Designing a small binder for a DUF5615 family PIN-like protein

How can a small protein grip a surface where polar backbone, greasy side chains and positive charges lie side by side? Every polar group it covers needs a partner to replace the water it loses. That is the problem at this site on the DUF5615 family PIN-like protein from Thermomicrobium sp. All structures and binding effects described here are computed, and none was measured in a laboratory.

The target sequence is: MQRTAGSPHVLAFLRDESAPKPLADWLERRGHRVVSLTELLPPGSPDDAVVAVAAREALIVLTCDQHFRDRQRHQHVAFLVLDIRPPQELIAIMERVVELIEAHSSWCQRNDHPFRATLTRNKYTVCR

The starting binder is: RRRRYVIEIKFNGGIRVELYREDDRFHAVVIDEDGRVLRSVRGDLRDARRLSAALDRAFSRLPPDVSDSPAARRRLVRELEAILAAV

Predicted complex (target, then binder):
Amino acid sequence: MQRTAGSPHVLAFLRDESAPKPLADWLERRGHRVVSLTELLPPGSPDDAVVAVAAREALIVLTCDQHFRDRQRHQHVAFLVLDIRPPQELIAIMERVVELIEAHSSWCQRNDHPFRATLTRNKYTVCR
Amino acid sequence: RRRRYVIEIKFNGGIRVELYREDDRFHAVVIDEDGRVLRSVRGDLRDARRLSAALDRAFSRLPPDVSDSPAARRRLVRELEAILAAV
């Protein structure tokens, strides 16, 4: 099959229970992949198992747990931590920044660099 | 003035860099743990050499344990370019 234009970048997330389902639905409608954690791991699985699955499946952990970044300081895991409430505002912010997230993730993938970011109402933090 | 979206990078010692775009230019502000502005620079977002030079100037007076290796810094610059182009 011949491509006549570049394919758009598809984000691939591993969503935990803290990330709202309406956000996952919105992302899927935009053409992105969102895997629920419970599809891959039993309930109550430890963080180490979540990190291992995300790495193996090349998924970005999508979570509203603000402490996830700190717990993963020494781990090589991709994540997007959301610090925005309520769910409607979260979706509105995502609408403004999703092209930024897509470009950032595309660069990370092309360069074999883990995507690590935190999103608030007015800041996008590149986590080192 | 309208609220703009800020790109933030956090470094050791509570140092952070905030980047934001105004028209064809970006600003880089280096801020210490107390919120004190250590350095402020401007750059042309369309030129990778200028972004790199602006970040180098922003980090020029920081302690060695805050600064990245030259290779790590070049990688960060390219990462930030991809982000800023989408803003």
């Amino acid at each position: 099959m011949q491509r006549t234009a570049g394919s758009p970048h598809v984000l691939a997330f591993l969503r935990d229970e803290s990330a709202p389902k309406p956000l996952a639905d919105w992302l899927e409608r935009r053409g992105h992949r969102v895997v629920s954690l419970t599809e891959l791991l039993p309930p109550g699985s430890p963080d180490d198992a979540v990190v291992a699955v995300a790495a193996r499946e090349a998924l970005i952990v999508l979570t509203c747990d603000q402490h996830f970044r700190d717990r993963q300081r020494h781990q090589h895991v991709a994540f997007l931590v959301l610090d925005i409430r309520p769910p409607q505002e979260l979706i509105a912010i995502m609408e403004r920044v999703v092209e930024l997230i897509e470009a950032h993730s595309s660069w990370c993938q092309r360069n074999d660099h883990p995507f690590r970011a935190t999103l608030t109402r007015n800041k996008y933090t590149v986590c080192r | 003035r309208r609220r703009r979206y800020v790109i933030e990078i956090k470094f050791n010692g509570g140092i952070r860099v905030e980047l934001y775009r105004e028209d064809d230019r970006f600003h880089a502000v280096v801020i210490d743990e107390d919120g004190r502005v250590l350095r402020s620079v401007r750059g042309d977002l369309r030129d990778a050499r200028r972004l790199s030079a602006a970040l180098d100037r922003a980090f020029s007076r920081l302690p060695p344990d805050v600064s990245d290796s030259p290779a790590a810094r070049r990688r960060l610059v390219r990462e930030l370019e991809a982000i800023l182009a989408a803003v």

The binder's first strand pairs with the target strand spanning Lys123 to Cys127, while its second helix lies against a target helix. The binder has 87 residues, so higher numbers always belong to the target. Each variant is made from, and compared with, the working design, meaning the best so far.

We begin with V6A/A82D. Binder Val6 pairs its backbone with target Asn122 and Tyr124 and rests against Lys123, while binder Ala82 touches Trp107. Predicted binding is greatly reduced, and no reliable complex emerges. Trimming the valine or putting charge against an aromatic ring could each be responsible.

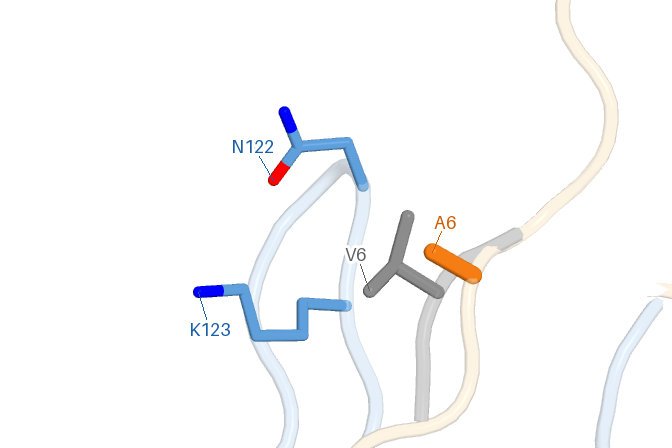
V6A near target Asn122 and Lys123, with the old side chain gray, the new one orange and target residues blue. Each close-up shows one of several predicted models, with close polar atoms joined by dashes; only those that persist from model to model count as bonds in the text.

In Y5L/I83L, binder Tyr5 starts among target Arg96, Val97, Leu119 and Arg121 through Tyr124, hydrogen bonding to the Thr120 backbone. Binder Ile83 contacts Leu100 and His104. The pair is predicted to weaken binding. Leu83 keeps both neighbours, but Leu5 reaches only Val97, Asn122 and Lys123, suggesting that leucine underfills the ring's space.

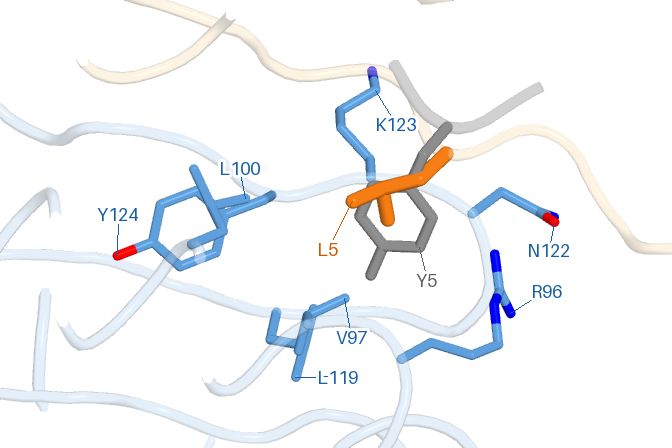
Y5L with target Arg96, Val97 and Tyr124.

E8K/R75F changes binder Glu8, which forms a salt bridge with target Lys123 and hydrogen bonds to Thr125, and Arg75, which leans on His113. This is expected to be a far weaker binder. Its placement is uncertain, though repulsion between the new lysine and Lys123 is a plausible cause.

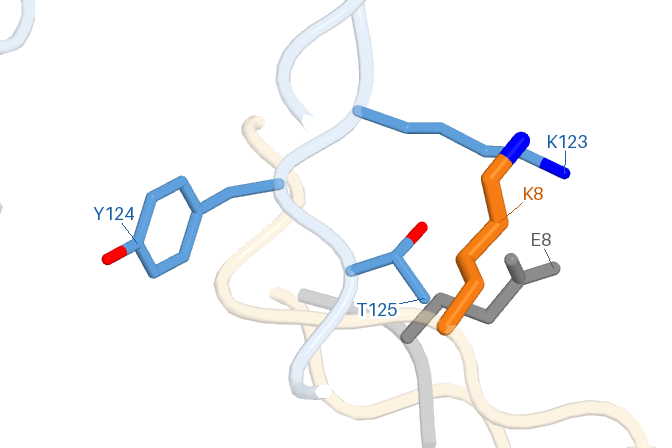
E8K laid onto the earlier pose, beside target Lys123 and Thr125.

R3S/S67V alters two binder loops, where Arg3 grazes target Asn122 and Ser67 has no lasting contact. Predicted binding is improved, and this becomes the working design. Ser3 makes a backbone hydrogen bond to Arg96, while Val67 stays off the target. Binder Ile7, Ile9 and Lys10 gain packing on Leu100, Val126 and Thr125, respectively. The strand may sit more snugly, but neither mutation can be credited alone.

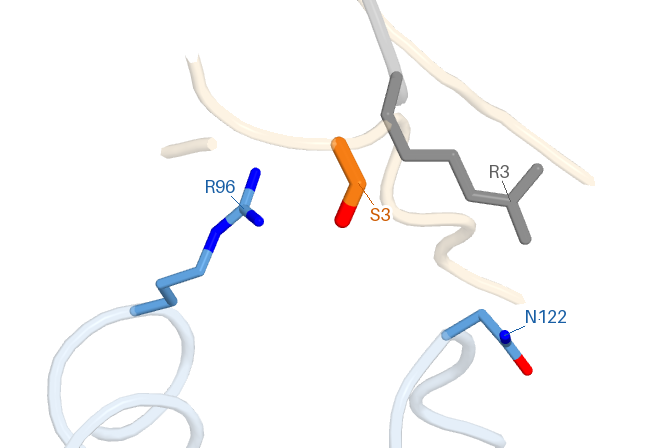
R3S with target Arg96 and Asn122.

Next comes Y5N/V6I. Binder Tyr5 now also reaches target Ile93, and Val6 still pairs with the target's backbone. The variant is expected to reduce affinity sharply. Ile6 preserves the valine's contacts, whereas Asn5 only brushes Arg96, Arg121 and Asn122, so losing the ring is the likelier cause.

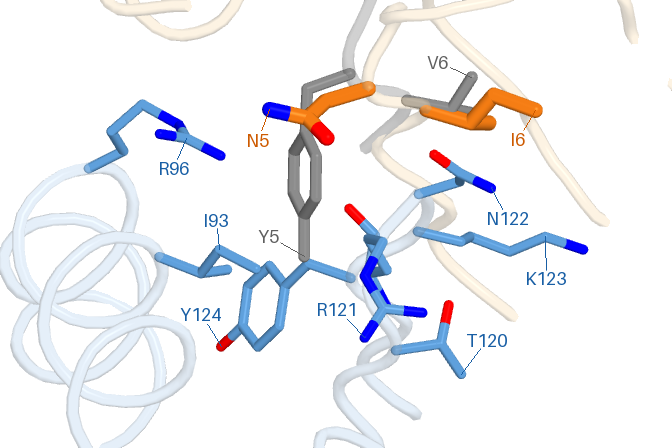
Y5N/V6I with target Ile93, Arg96, Asn122 and Tyr124.

S3R/F59L restores arginine where binder Ser3 bonds through its backbone to target Arg96, and replaces Phe59, which has no steady target contact. It is a better predicted binder and becomes the working design. Arg3 keeps the backbone bond, so serine is not needed for it. Leu59 remains off the interface, and the contacts do not explain the gain.

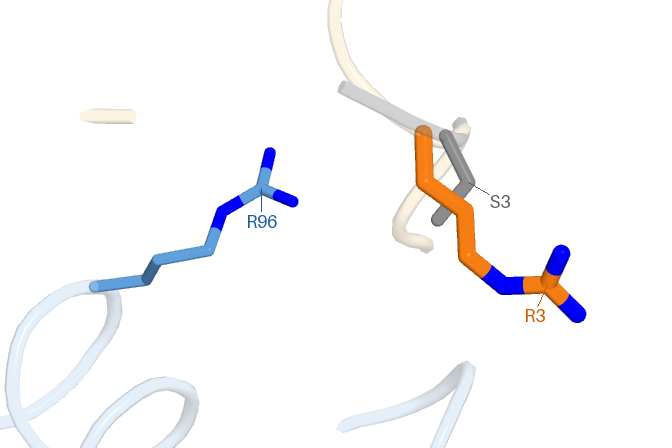
S3R beside target Arg96.

In K10R/R78E, binder Lys10 pairs its backbone with target Val126 and Arg128, while Arg78 currently lacks a stable partner. Predicted binding is much reduced. Arg10 maintains the pairing but approaches the target's Arg69, and Glu78 settles against Trp107. Charge repulsion or an acid poorly suited to the ring may contribute.

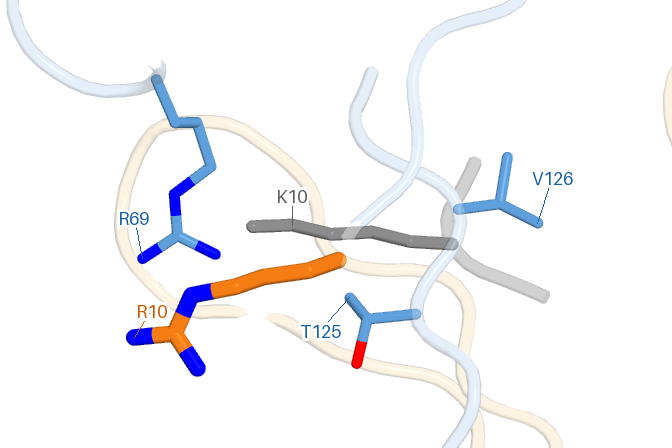
K10R with target Arg69, Thr125 and Val126.

I9W/K10I replaces binder Ile9, which lies against target Val126 and Arg128, along with its backbone-paired neighbour Lys10. The combination is predicted to weaken binding severely, leaving no dependable pose. Tryptophan may be too bulky here, although its effect cannot be separated from that of Ile10.

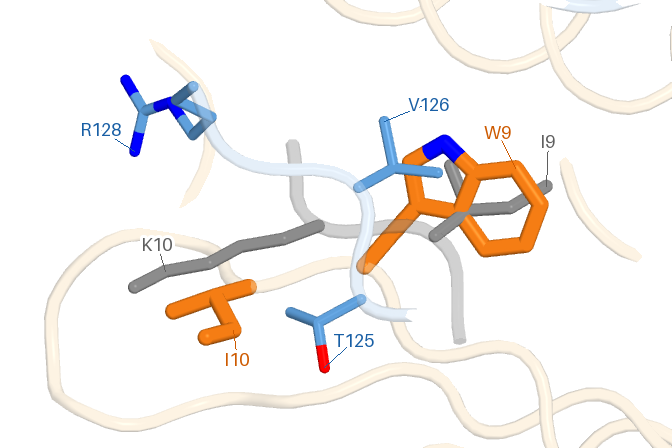
I9W/K10I near target Thr125, Val126 and Arg128.

D44S/I83L involves binder Asp44, without a regular target contact, and Ile83, now touching only Leu100. The result is a poorer predicted binder. Leu83 adds His104, but binder Tyr5 loses Ile93 and Ile7 loses Tyr124. A closer fit along the helix may come at the strand's expense.

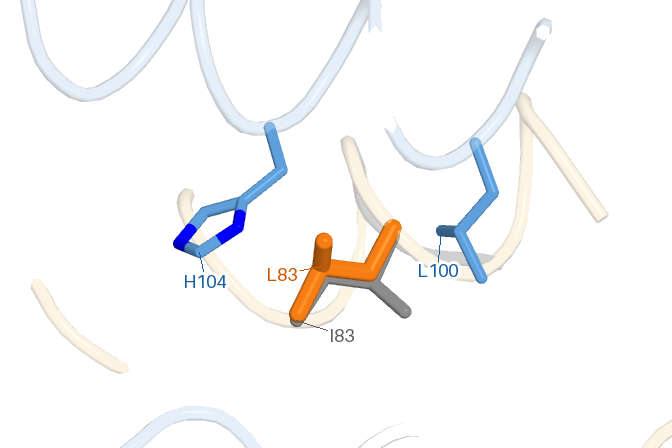
I83L with target Leu100 and His104, the old binder laid onto the new pose.

R4G/R78E removes two binder arginines: Arg4, lightly touching target Asn122, and Arg78, with no steady partner. Expected affinity falls substantially. Gly4 holds no contact, Glu78 again meets Trp107, and binder Ile7 again loses Tyr124. This repetition casts suspicion on R78E, though glycine could also loosen the loop preceding Tyr5.

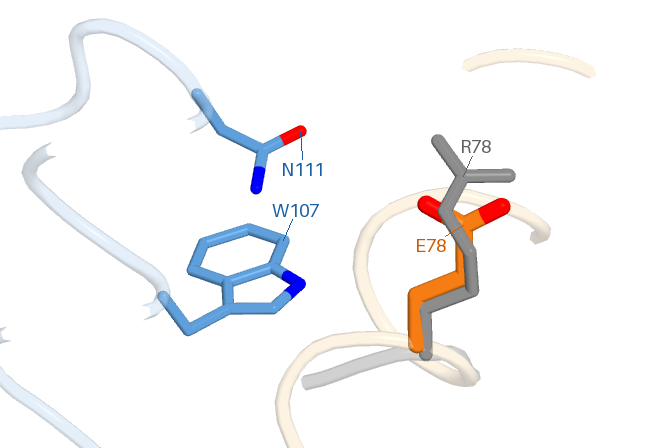
R78E with target Trp107 and Asn111, the old binder laid onto the new pose.

E8N/I9V shortens binder Glu8, the partner of target Lys123 and Thr125, and Ile9, which covers Val126 and Arg128. Predicted binding is strongly reduced. Both replacements keep their packing partners, but Asn8 makes neither the salt bridge nor the Thr125 hydrogen bond. The pose shifts and binder Tyr5 loses Arg96, suggesting that these side chains help seat the whole strand.

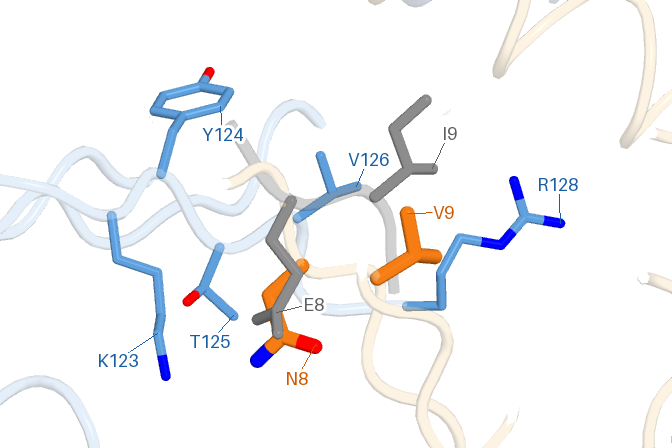
E8N/I9V along target Lys123 to Val126 and Arg128.

E8T/K10M again changes binder Glu8, beside target Lys123 and Thr125, this time with Lys10, opposite Val126 and Arg128. A much weaker binder is expected. Backbone pairing survives at both positions, but Thr8 no longer reaches Lys123, and binder Ile7 leaves Leu100. Pairing alone appears insufficient.

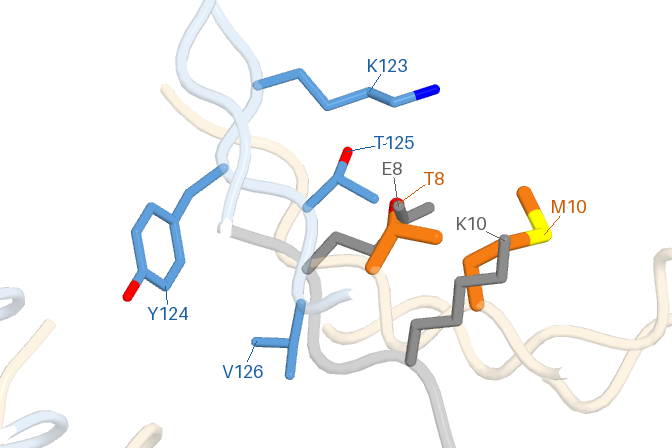
E8T/K10M along target Lys123 to Val126.

Y5F/E8I removes the hydroxyl of binder Tyr5, a residue that bonds to the target backbone at Thr120, Lys123 and Tyr124, and the charge of Glu8, which pairs with Lys123. Predicted binding is essentially unchanged, so the working design stays. Phe5 retains all the ring's packing without those bonds, and Ile8 covers Lys123 and Thr125 without a salt bridge. Packing seems to matter more than these polar interactions, unless the mutations offset each other.

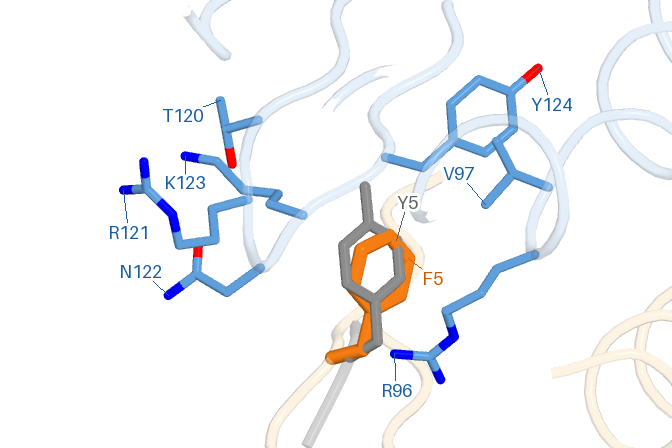
Y5F with target Arg96, Val97, Thr120 and Tyr124.

F11L/E79Q changes two partners of target Arg128: binder Phe11 packs against it, and Glu79 now forms a salt bridge with it. This is predicted to weaken binding greatly. Leu11 scarcely reaches the arginine, Gln79 contacts Trp107 instead, and binder Lys10 loses its backbone bond to Arg128. That end of the strand probably loses its anchor.

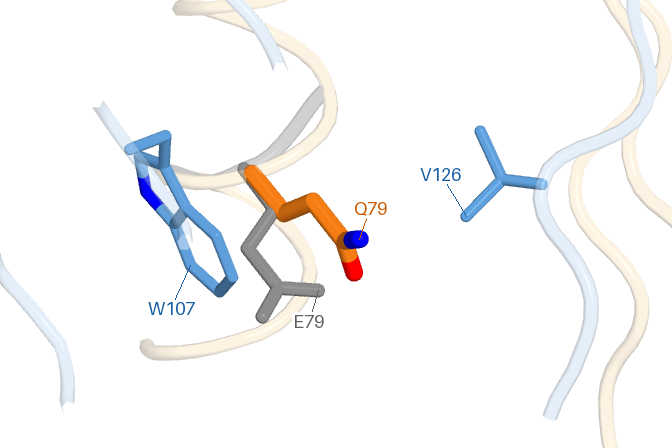
E79Q with target Trp107 and Val126, the old binder laid onto the new pose.

V6N/K10N places asparagine at two backbone-paired binder positions, Val6 opposite target Asn122 and Tyr124, and Lys10 opposite Val126 and Arg128. Predicted binding is reduced. The pairing persists and Asn6 adds a hydrogen bond to Asn122, but binder Ile7 loses Leu100. Asparagine's low preference for strands may outweigh the extra bond.

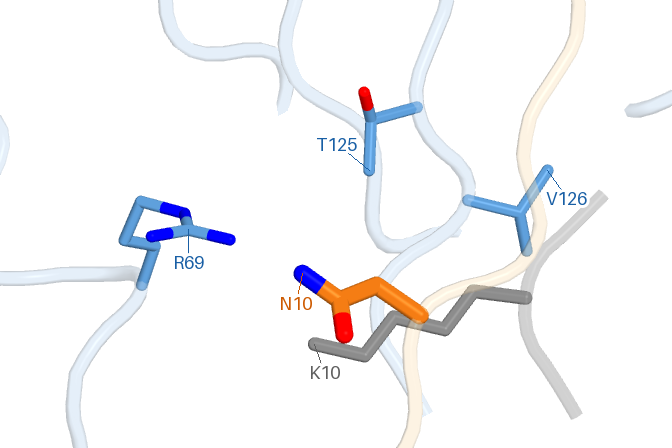
K10N with target Arg69, Thr125 and Val126.

In R2I/V6D, binder Arg2 sits near the like-charged target Arg96, and Val6 rests on Lys123. The variant is expected to reduce affinity. Ile2 has no steady contact, and Asp6 keeps the valine's contacts without forming a salt bridge. Binder Ile7 again loses Leu100, perhaps because aspartate also suits strands poorly.

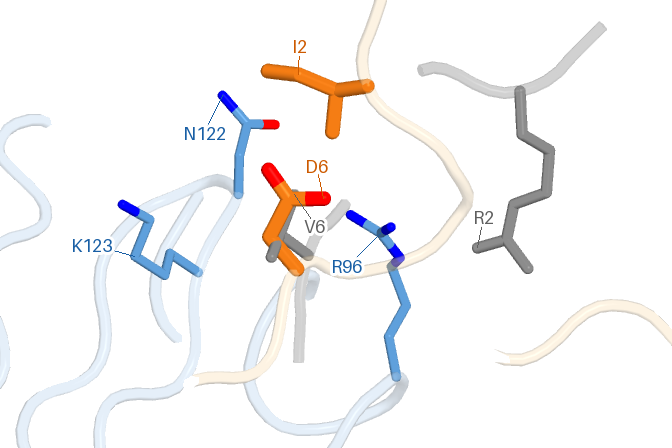
R2I/V6D with target Arg96, Asn122 and Lys123.

Y5L/E33A changes binder Tyr5, nestled among target Ile93, Arg96, Val97 and Tyr124, together with Glu33, which has no persistent target contact. It is a far poorer predicted binder. Leu5 once more touches only Val97, Asn122 and Lys123, supporting the inference that this space favors an aromatic ring.

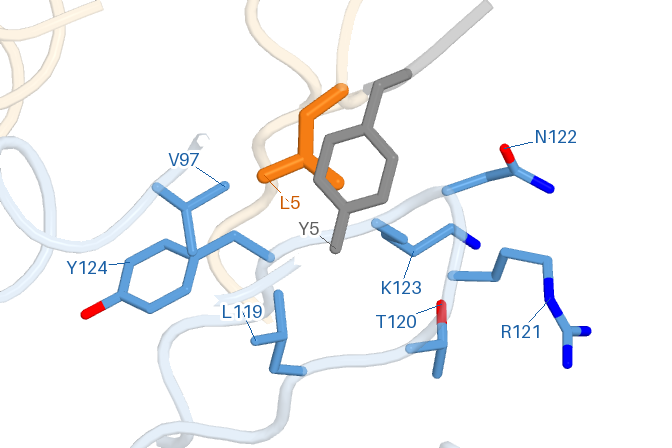
Y5L with target Val97, Asn122, Lys123 and Tyr124.

R2T/F11Y replaces binder Arg2, close to target Arg96, and Phe11, against Arg128. Predicted binding drops steeply. Thr2 has no lasting partner and Tyr11 still meets Arg128, while binder Tyr5 loses Ile93 and Ile7 loses Tyr124. The local contacts do not explain so large an effect.

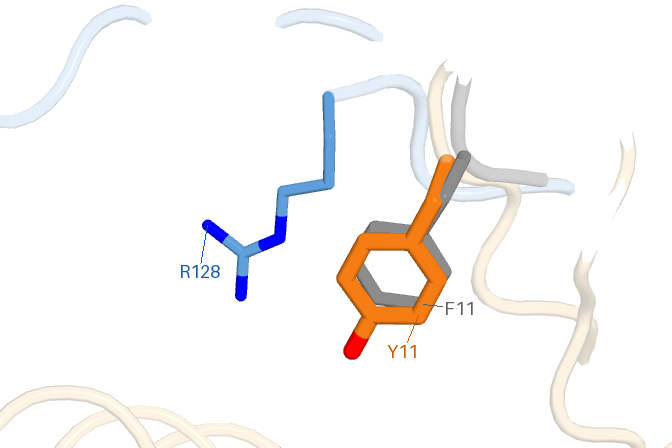
F11Y with target Arg128, the old binder laid onto the new pose.

E8D/E79R alters two salt bridges, from binder Glu8 to target Lys123 and from Glu79 to Arg128. Predicted binding is greatly reduced, with no trustworthy pose. Aspartate may be too short to cover its neighbours, and Arg79 may repel Arg128.

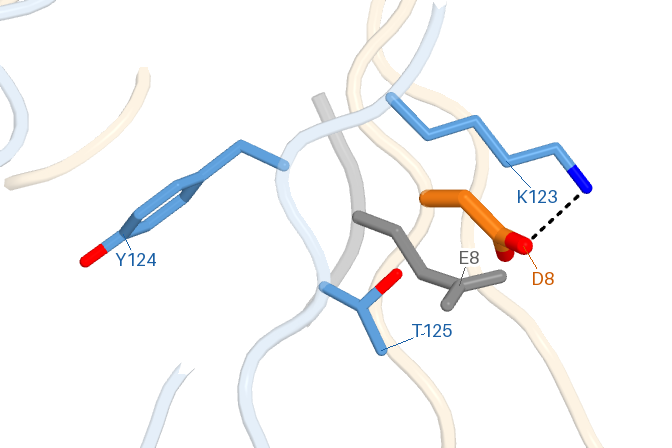
E8D near target Lys123, Tyr124 and Thr125.

The best design is therefore the one reached with S3R/F59L, and it is expected to be a much stronger binder than the start. Because position 3 returns to arginine, it differs only by F59L/S67V. Neither residue steadily touches the target, so they may act through the binder's own structure.

Its sequence is: RRRRYVIEIKFNGGIRVELYREDDRFHAVVIDEDGRVLRSVRGDLRDARRLSAALDRALSRLPPDVVDSPAARRRLVRELEAILAAV

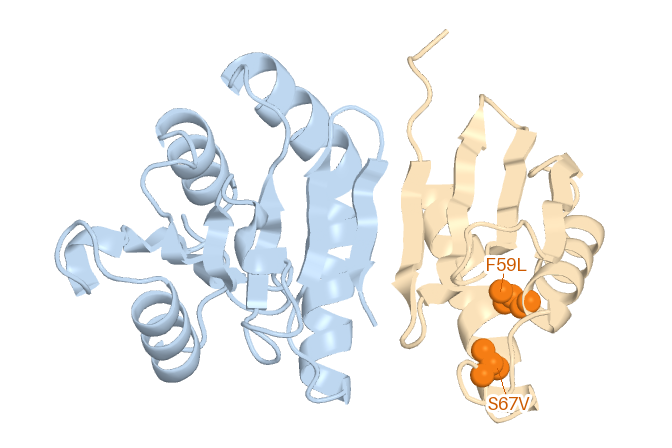
The final complex, with the target pale blue, the binder pale orange and side chains that differ from the start as orange spheres.

For this target, the predictions favor a binder strand paired through positions 6, 8 and 10 with the backbone at Asn122, Tyr124, Val126 and Arg128. Position 5 wants an aromatic ring among Ile93, Arg96, Val97 and Tyr124. Position 8 favors covering Lys123 and Thr125, with glutamate or, alongside Phe5, isoleucine. Binder Val6, Ile7, Ile9 and Ile83 supply branched nonpolar packing, while Phe11 and Glu79 hold target Arg128 with a ring and a negative charge.

The predictions disfavor leucine or asparagine at binder position 5, short polar residues at 6 or 8, tryptophan at 9, glutamate at 78, and new positive charges facing Lys123 or Arg128. Since every variant carries two mutations, these preferences remain inferences, firmest where different pairs point the same way.